A tryptophan on one of the target's helices marked the binding site, together with a methionine and leucines on a nearby helical stretch and a short strand leading into a loop. The target was a bacterial SCP2 domain-containing protein, and the starting design was an 84-residue minibinder. All structures and binding outcomes described here were computational predictions, not measurements.

Target sequence: MTAATRAPSAQAWADAFAEASNTDPEIQAHGKYFTCSYLLDATERSYVVEVQSGRVTNVAVDPGPLDVAYDFAIRASAETWRGFGEPVPAPMFHGIWAATFQRDMRLEGKVLVLMQNLRCITRQIELLRVVGAPV

Starting design: QELTMTKKEFIFLLKKLKEKLGGDPKLKKRVKKTLDWLYENFDEDPDPDPDEDRPLEGADHEEADDIARFLIKSFKENRIKFTQ

In silico complex, binder last:
Amino acid sequence: MTAATRAPSAQAWADAFAEASNTDPEIQAHGKYFTCSYLLDATERSYVVEVQSGRVTNVAVDPGPLDVAYDFAIRASAETWRGFGEPVPAPMFHGIWAATFQRDMRLEGKVLVLMQNLRCITRQIELLRVVGAPV
Amino acid sequence: QELTMTKKEFIFLLKKLKEKLGGDPKLKKRVKKTLDWLYENFDEDPDPDPDEDRPLEGADHEEADDIARFLIKSFKENRIKFTQ
Repeated sequence: MTAATRAPSAQAWADAFAEASNTDPEIQAHGKYFTCSYLLDATERSYVVEVQSGRVTNVAVDPGPLDVAYDFAIRASAETWRGFGEPVPAPMFHGIWAATFQRDMRLEGKVLVLMQNLRCITRQIELLRVVGAPV
Repeated sequence: QELTMTKKEFIFLLKKLKEKLGGDPKLKKRVKKTLDWLYENFDEDPDPDPDEDRPLEGADHEEADDIARFLIKSFKENRIKFTQ
């Protein structure tokens, strides 16, 4: 069912995303060096995800401009992020890369940090199918 | 709105992607041309940093194609700030 498409509070989303990531077997198996921070920017809503050794230690909701710090950002419209949140996403939403040139998704910042953790970050983006889009 | 990396890192990523590309001959040619240009125009010998294959771990051919297209487009649009 589409419980993830019910508009939970931003904090409820943040908690669900952290829990999904922190209990995911693939991230547990491959996340030993997964340490970074990144911004999920959906235009009218944003989250900074902090990860240390494969565990999400914090998901900050709508951080202020003076309080936001991250290694890289993944930015897109809410409409684009909702595509990732569908239970069976269209092929362009199976990962972020097609969205960077078929939709409005943009990457910014230390992209090597993203690439060094690609497997775990890709899995976190796949978890949007379960916890819903970060809108 | 800038990507950041070193020149050595950019070359390394394209070389790793070249190993994982699918069958699109236009993309293969574009990756080769870009690498050739980088070897000719970067000031230092671009030996890649040693690693344990962490970059691009888990990427399949389709994802590698998409990443390569993204990086080359970003390079051509001057959206990469090379930090050293």

The binder's N-terminal segment ran alongside target residues 106 to 111, and its first helix met target Leu112 and Met115. A long binder loop reached target Tyr33 and residues 115 to 117, while the third helix lay against target Trp97, Thr100 and Phe101. Below, Tyr33 and all residues numbered 97 or higher belong to the target, and the rest to the binder. Each round was compared with the best design up to that point, called the working design.

Round 1 tested Arg54Trp/Phe70His. Binder Arg54 had touched Tyr33 and hydrogen-bonded to Asn117 and the Gln116 backbone, while Phe70 had rested on Trp97 and Thr100. Predicted binding was weaker. Trp54 lay against Leu112, Met115 and Gln116 without the hydrogen bonds, and His70 kept the same neighbors with a more polar ring. Either change could have been responsible.

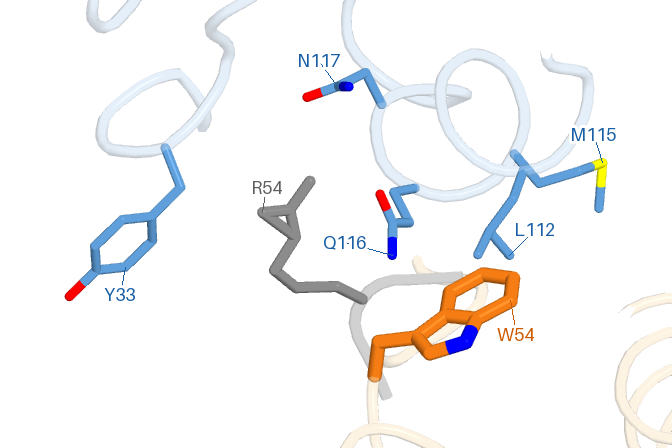
Arg54Trp near target Tyr33, Leu112, Met115, Gln116 and Asn117, with the old side chain in gray, the new one in orange and target residues in blue. Throughout, dashed lines are the polar contacts of just the one model drawn; the description keeps to bonds found in a majority of the models.

Round 2 combined Ala59His/Ile67Val. Ala59, in the binder's loop, had only grazed Leu118, and Ile67, in the third helix, had contacted Trp97 and Met115. The variant scored level with the working design and was not kept. His59 reached Leu118 and Val67 retained both partners, so the changes were probably either minor or offsetting.

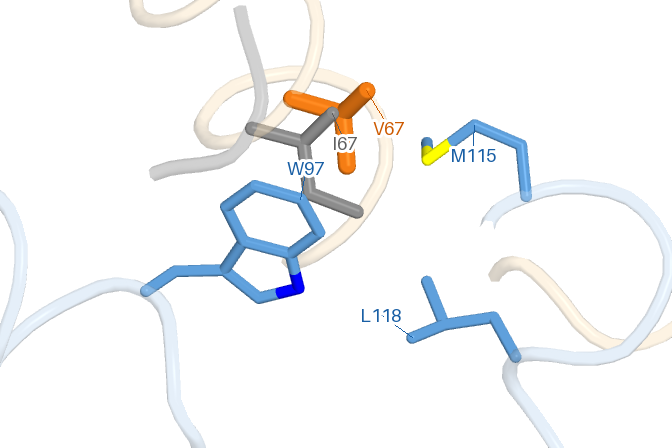
Ile67Val with target Trp97, Met115 and Leu118.

In round 3, Asp66Gly removed a third-helix side chain that had lain against Phe101. The variant scored far above the starting design and became the working design. Gly66 made only marginal contact with Trp97, but binder Pro55 now met Leu112 and Gln116. A carboxylate is costly to bury against an aromatic surface, and removing it may have let the binder settle more favorably.

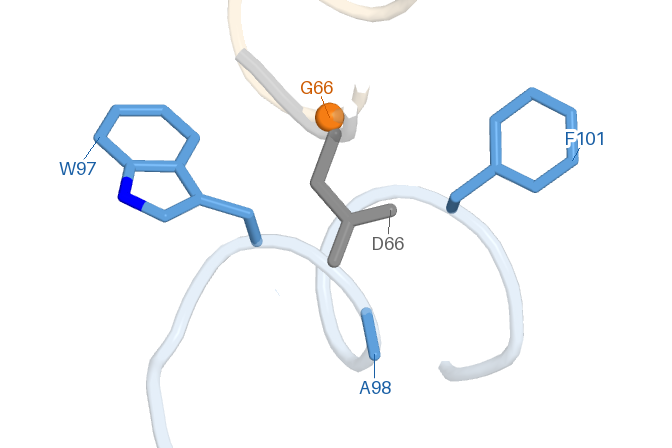
Asp66Gly beside target Trp97, Ala98 and Phe101.

Round 4 introduced Phe12Ile at a first-helix position with no consistent target contact. It scored below the working design. Ile12 also stayed off the target, yet hydrogen bonds from Thr4 to Gly109 and from Arg54 to Tyr33 disappeared, while new ones formed along the binder's loop. The effect was presumably indirect, perhaps through the binder's own packing.

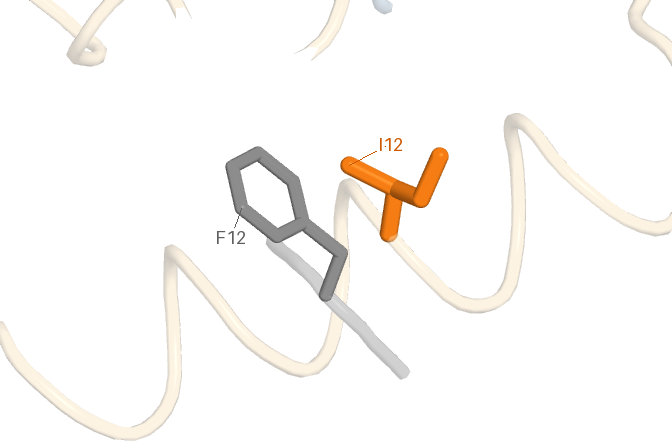
Phe12Ile, with no target residue close enough to be drawn.

Ile67Ala, in round 5, shortened the side chain that contacted Trp97 and Met115. Predicted binding weakened. Ala67 still touched both, and binder Leu71 now reached Met115, but a methyl group probably filled this hydrophobic space less well.

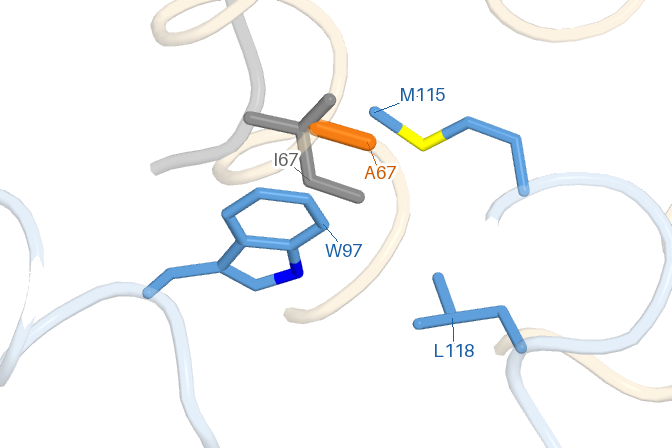
Ile67Ala with target Trp97, Met115 and Leu118.

Round 6 enlarged the same residue between Trp97 and Met115 with Ile67Trp. This variant scored far below the working design. Trp67 additionally reached Leu107, Leu114 and Leu118, but binder Met5 and Pro55 lost their target contacts. The indole likely displaced other parts of the interface, suggesting that the position suited a medium-sized side chain.

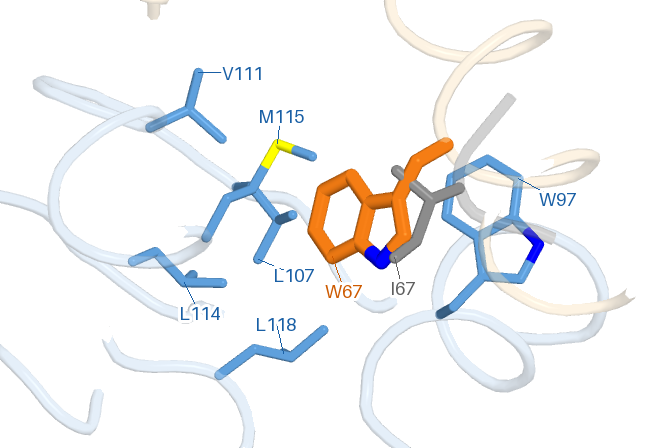
Ile67Trp among target Trp97, Leu107, Val111, Leu114, Met115 and Leu118.

Round 7 tested Glu63Ala in the third helix, where the glutamate had hydrogen-bonded to Trp97 and leaned on both Trp97 and Leu118. Predicted binding was much weaker. Ala63 scarcely reached Trp97, and Pro55 again lost its contacts. Unlike Asp66, this acid had a hydrogen-bond partner, and its length and polar tip probably helped anchor the helix.

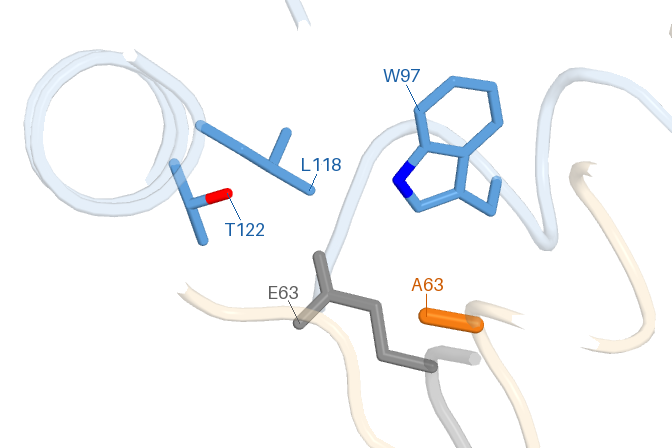
Glu63Ala near target Trp97, Leu118 and Thr122.

In round 8, Glu9Pro replaced a first-helix residue that rested on Leu112. The result scored far below the working design. Pro9 still touched Leu112, but the binder shifted and lost the Glu2 and Thr4 hydrogen bonds to Gly109. Proline restricts the backbone and lacks an amide hydrogen, so it may have distorted the helix and the segment preceding it.

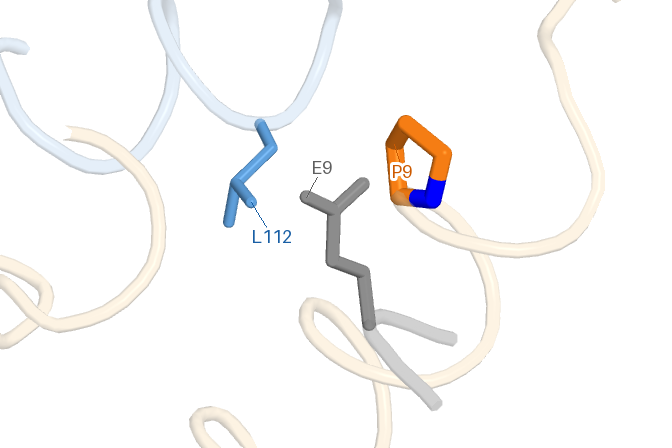
Glu9Pro against target Leu112.

Round 9 made the substitution Glu2Phe, at a residue whose backbone hydrogen-bonded to that of Gly109. Predicted binding was weaker. Phe2 preserved the bond without adding side-chain contacts, while Leu3 moved from Glu108 to Val111 and Thr4 traded a hydrogen bond to Gly109 for one to Lys110. The ring apparently found no partner and may have unsettled the adjoining strand.

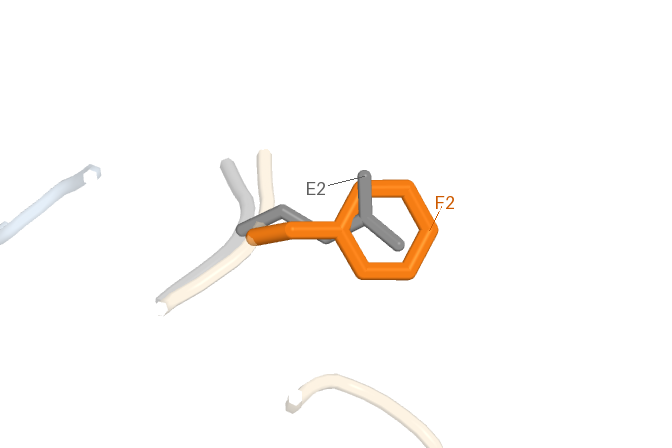
Glu2Phe, with no target residue near enough to be shown.

Round 10 examined Thr4Tyr in the binder's strand, where threonine had bonded to the Gly109 backbone through both its main chain and its side chain. The variant scored far below the working design. No reliable binding arrangement emerged, so its contacts could not be assessed. A large, rigid ring may have been hard to accommodate against this target loop.

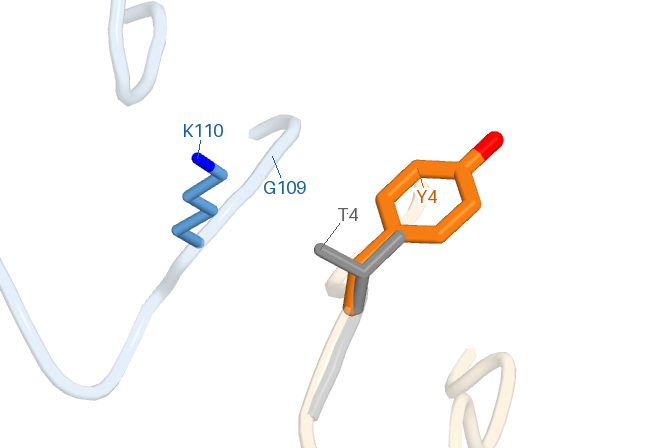
Thr4Tyr laid onto the earlier design's pose, beside target Gly109 and Lys110.

Round 11 paired Leu13Trp/Arg54His. Leu13, in the first helix, had contacted Leu112 and Met115, and Arg54 had hydrogen-bonded to Asn117 and the Tyr33 backbone. Predicted binding was much weaker, and the binder could not be placed with confidence. Crowding at position 13 and lost reach at position 54 were both plausible, but this round could not separate them.

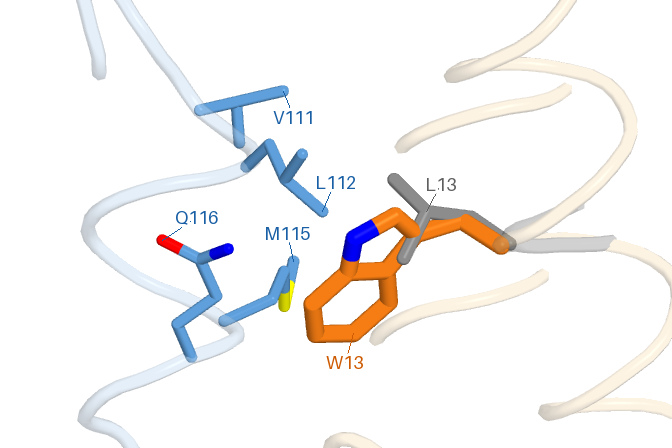
Leu13Trp overlaid on the earlier design's pose, with target Val111, Leu112, Met115 and Gln116.

Gln1Tyr/Leu56Val followed in round 12. Gln1 had hydrogen-bonded to Arg106 and touched Glu108, while Leu56, in the binder's loop, had held Met115 through side-chain packing and a backbone hydrogen bond. The pair scored far below the working design, and the binder's position was uncertain. Tyrosine may have disturbed the polar N-terminal contacts, or the shorter valine may have fitted Met115 poorly.

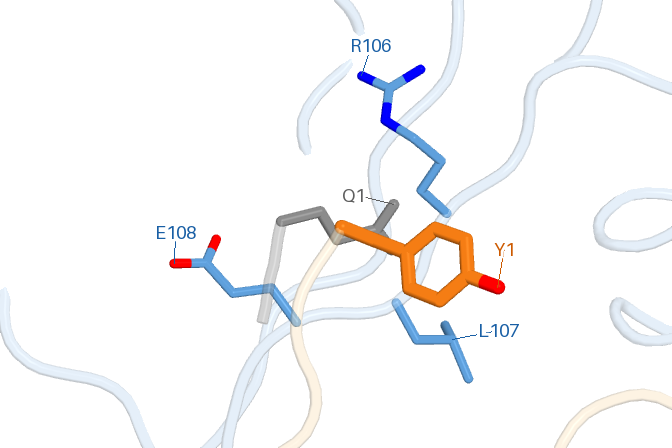
Gln1Tyr placed on the earlier design's pose, near target Arg106, Leu107 and Glu108.

In round 13, Glu57Tyr changed a loop residue that had only brushed Arg119. Predicted binding became much weaker. Tyr57 settled on Leu118, but Arg54 lost its hydrogen bond to Asn117 and Pro55 left Leu112 and Gln116. The ring may have pulled the loop out of position, and any attraction between the glutamate and Arg119 was also removed.

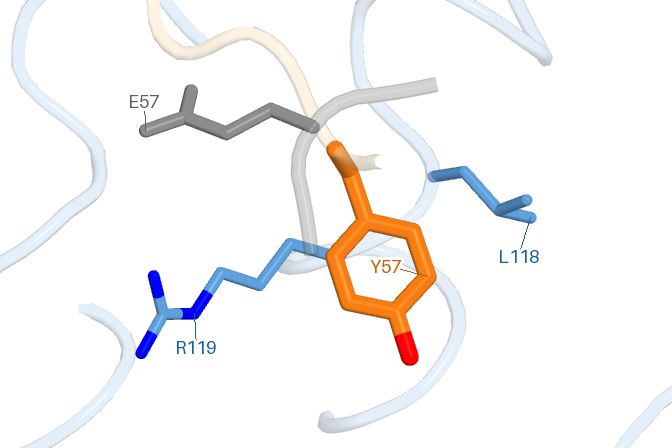
Glu57Tyr with target Leu118 and Arg119.

Round 14 tested Leu56Val/Phe70Asn. Leu56 had gripped Met115, and Phe70 had covered Trp97, Thr100 and Leu107. The variant scored far below the working design. Val56 made only glancing contact with Met115 and Gln116, Asn70 lay against Phe101, and the binder shifted so that Leu3 met Trp97. Shrinking both hydrophobic side chains probably released the original arrangement, although their separate effects were unknown.

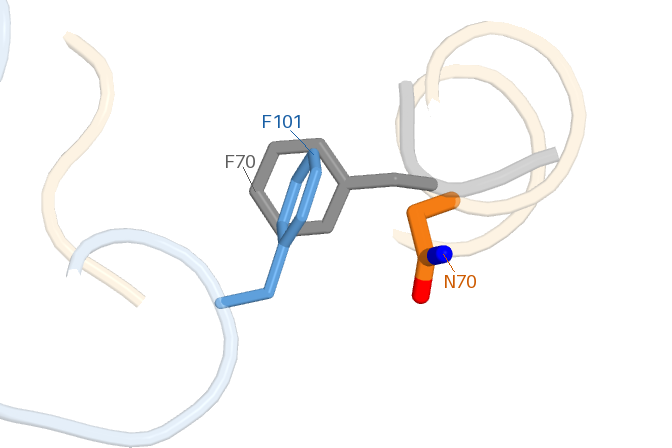
Phe70Asn near target Phe101, with the old binder laid onto the new pose.

Round 15 replaced two glutamates through Glu2Ala/Glu57Leu. Glu2 had paired with the Gly109 backbone, and Glu57 had sat at the edge of Arg119. Predicted binding was much weaker. Ala2 lost that pairing, Leu57 contacted Met115, and Leu56 lost its backbone bond to Met115. Both regions were disturbed, so neither substitution could be singled out, though the loop's rearrangement again suggested that position 57 favored glutamate over a hydrophobic residue.

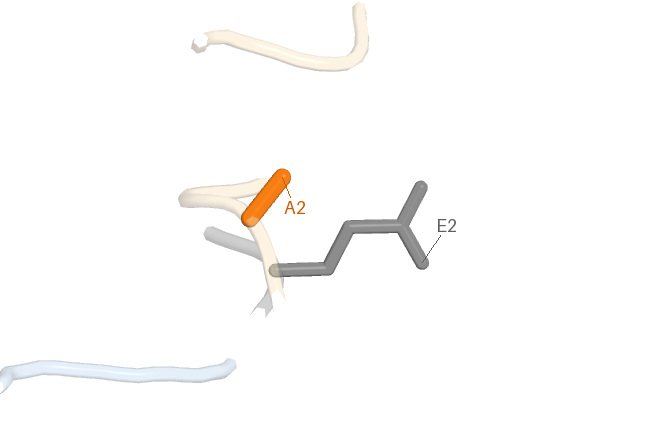
Glu2Ala, with no target residue within drawing distance.

Round 16 introduced Leu3Thr/Lys73Phe. Leu3, in the strand, had lain against Leu107 and Glu108, whereas Lys73, in the third helix, had hardly reached Phe101. The design scored far below the working design and yielded no dependable placement. Loss of the leucine's hydrophobic contact was one possible cause, but the added phenylalanine could not be excluded.

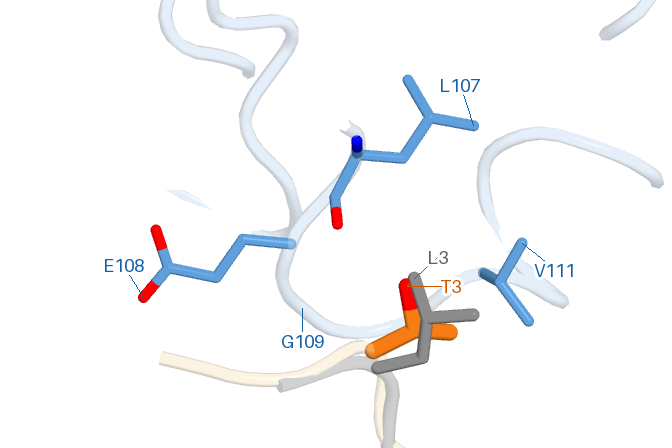
Leu3Thr superimposed on the earlier design's pose, with target Leu107, Glu108, Gly109 and Val111.

Round 17 tested Arg54His alone, replacing the loop residue that linked Tyr33, Gln116 and Asn117. Predicted binding was weaker. His54 made no lasting target contact, and a new salt bridge between Glu57 and Arg119 did not compensate. Histidine probably lacked arginine's reach and hydrogen-bonding capacity. The loss was smaller than in round 11, implying that Leu13Trp had added to the damage there.

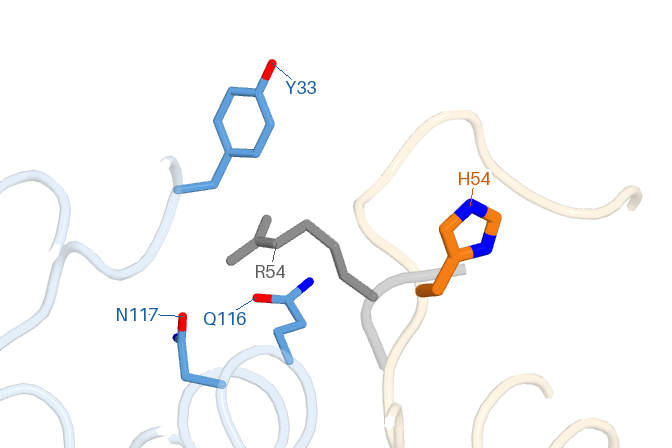
Arg54His near target Tyr33, Gln116 and Asn117.

Round 18 combined Thr4Leu/Pro55Ile. Thr4 had hydrogen-bonded to Gly109, and Pro55 had rested on Leu112 and Gln116. The variant scored above the working design and replaced it. Leu4 kept the main-chain bond and lay against Gly109 and Lys110, Ile55 retained the proline's partners, and Gln1 gained a backbone hydrogen bond to Glu108. Leucine may have fitted where the bulkier tyrosine had not, and isoleucine may have covered Leu112 better, but neither was tested alone.

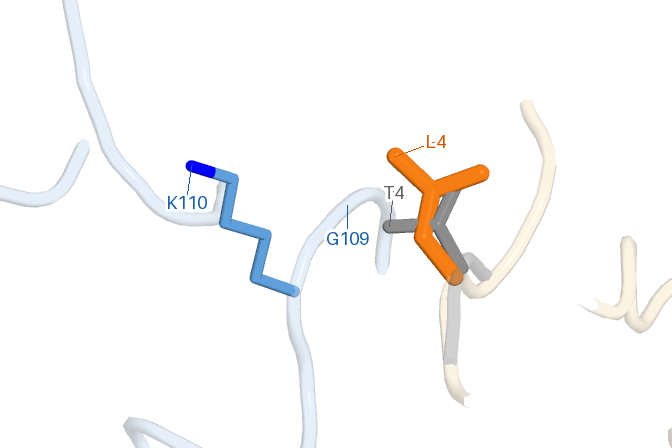
Thr4Leu against target Gly109 and Lys110.

The best design overall therefore carried Thr4Leu/Pro55Ile/Asp66Gly. It scored far above the starting design, and its interface was predicted with confidence.

Final design: QELLMTKKEFIFLLKKLKEKLGGDPKLKKRVKKTLDWLYENFDEDPDPDPDEDRILEGADHEEADGIARFLIKSFKENRIKFTQ

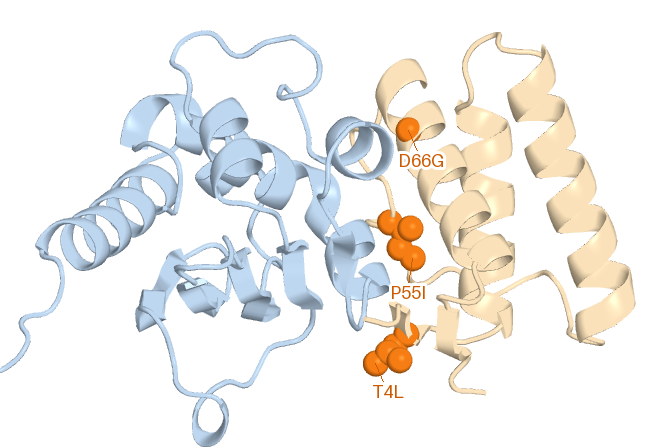
The whole final complex, with the target in pale blue, the binder in pale orange and side chains that differ from the start as orange spheres.

Taken together, the predictions favored medium-sized hydrophobic side chains around target Trp97, Leu112 and Met115, with hydrogen bonds at the margins. Near Trp97, they favored Glu63, which also bonded to Thr122 in the final design, isoleucine or possibly valine at position 67, and glycine over aspartate at 66. Along the target's strand and Gly109, they favored intact backbone pairing, with Glu2 and an aliphatic Leu4. The binder's loop did best with a long hydrogen-bond donor, Arg54, reaching Gln116 and Asn117, followed by Ile55 and with Glu57 retained. Leu3, Leu13, Leu56 and Phe70 supplied further hydrophobic contacts, although these positions, like 4 and 55 in the final design, were changed only in pairs.

The predictions disfavored aromatic residues at binder positions 2, 4, 57 and 67, alanine at 63 or 67, proline at 9, and histidine at 54. They also favored keeping Phe12, although it lay off the interface. New local contacts often failed to improve predicted binding when established contacts elsewhere were lost.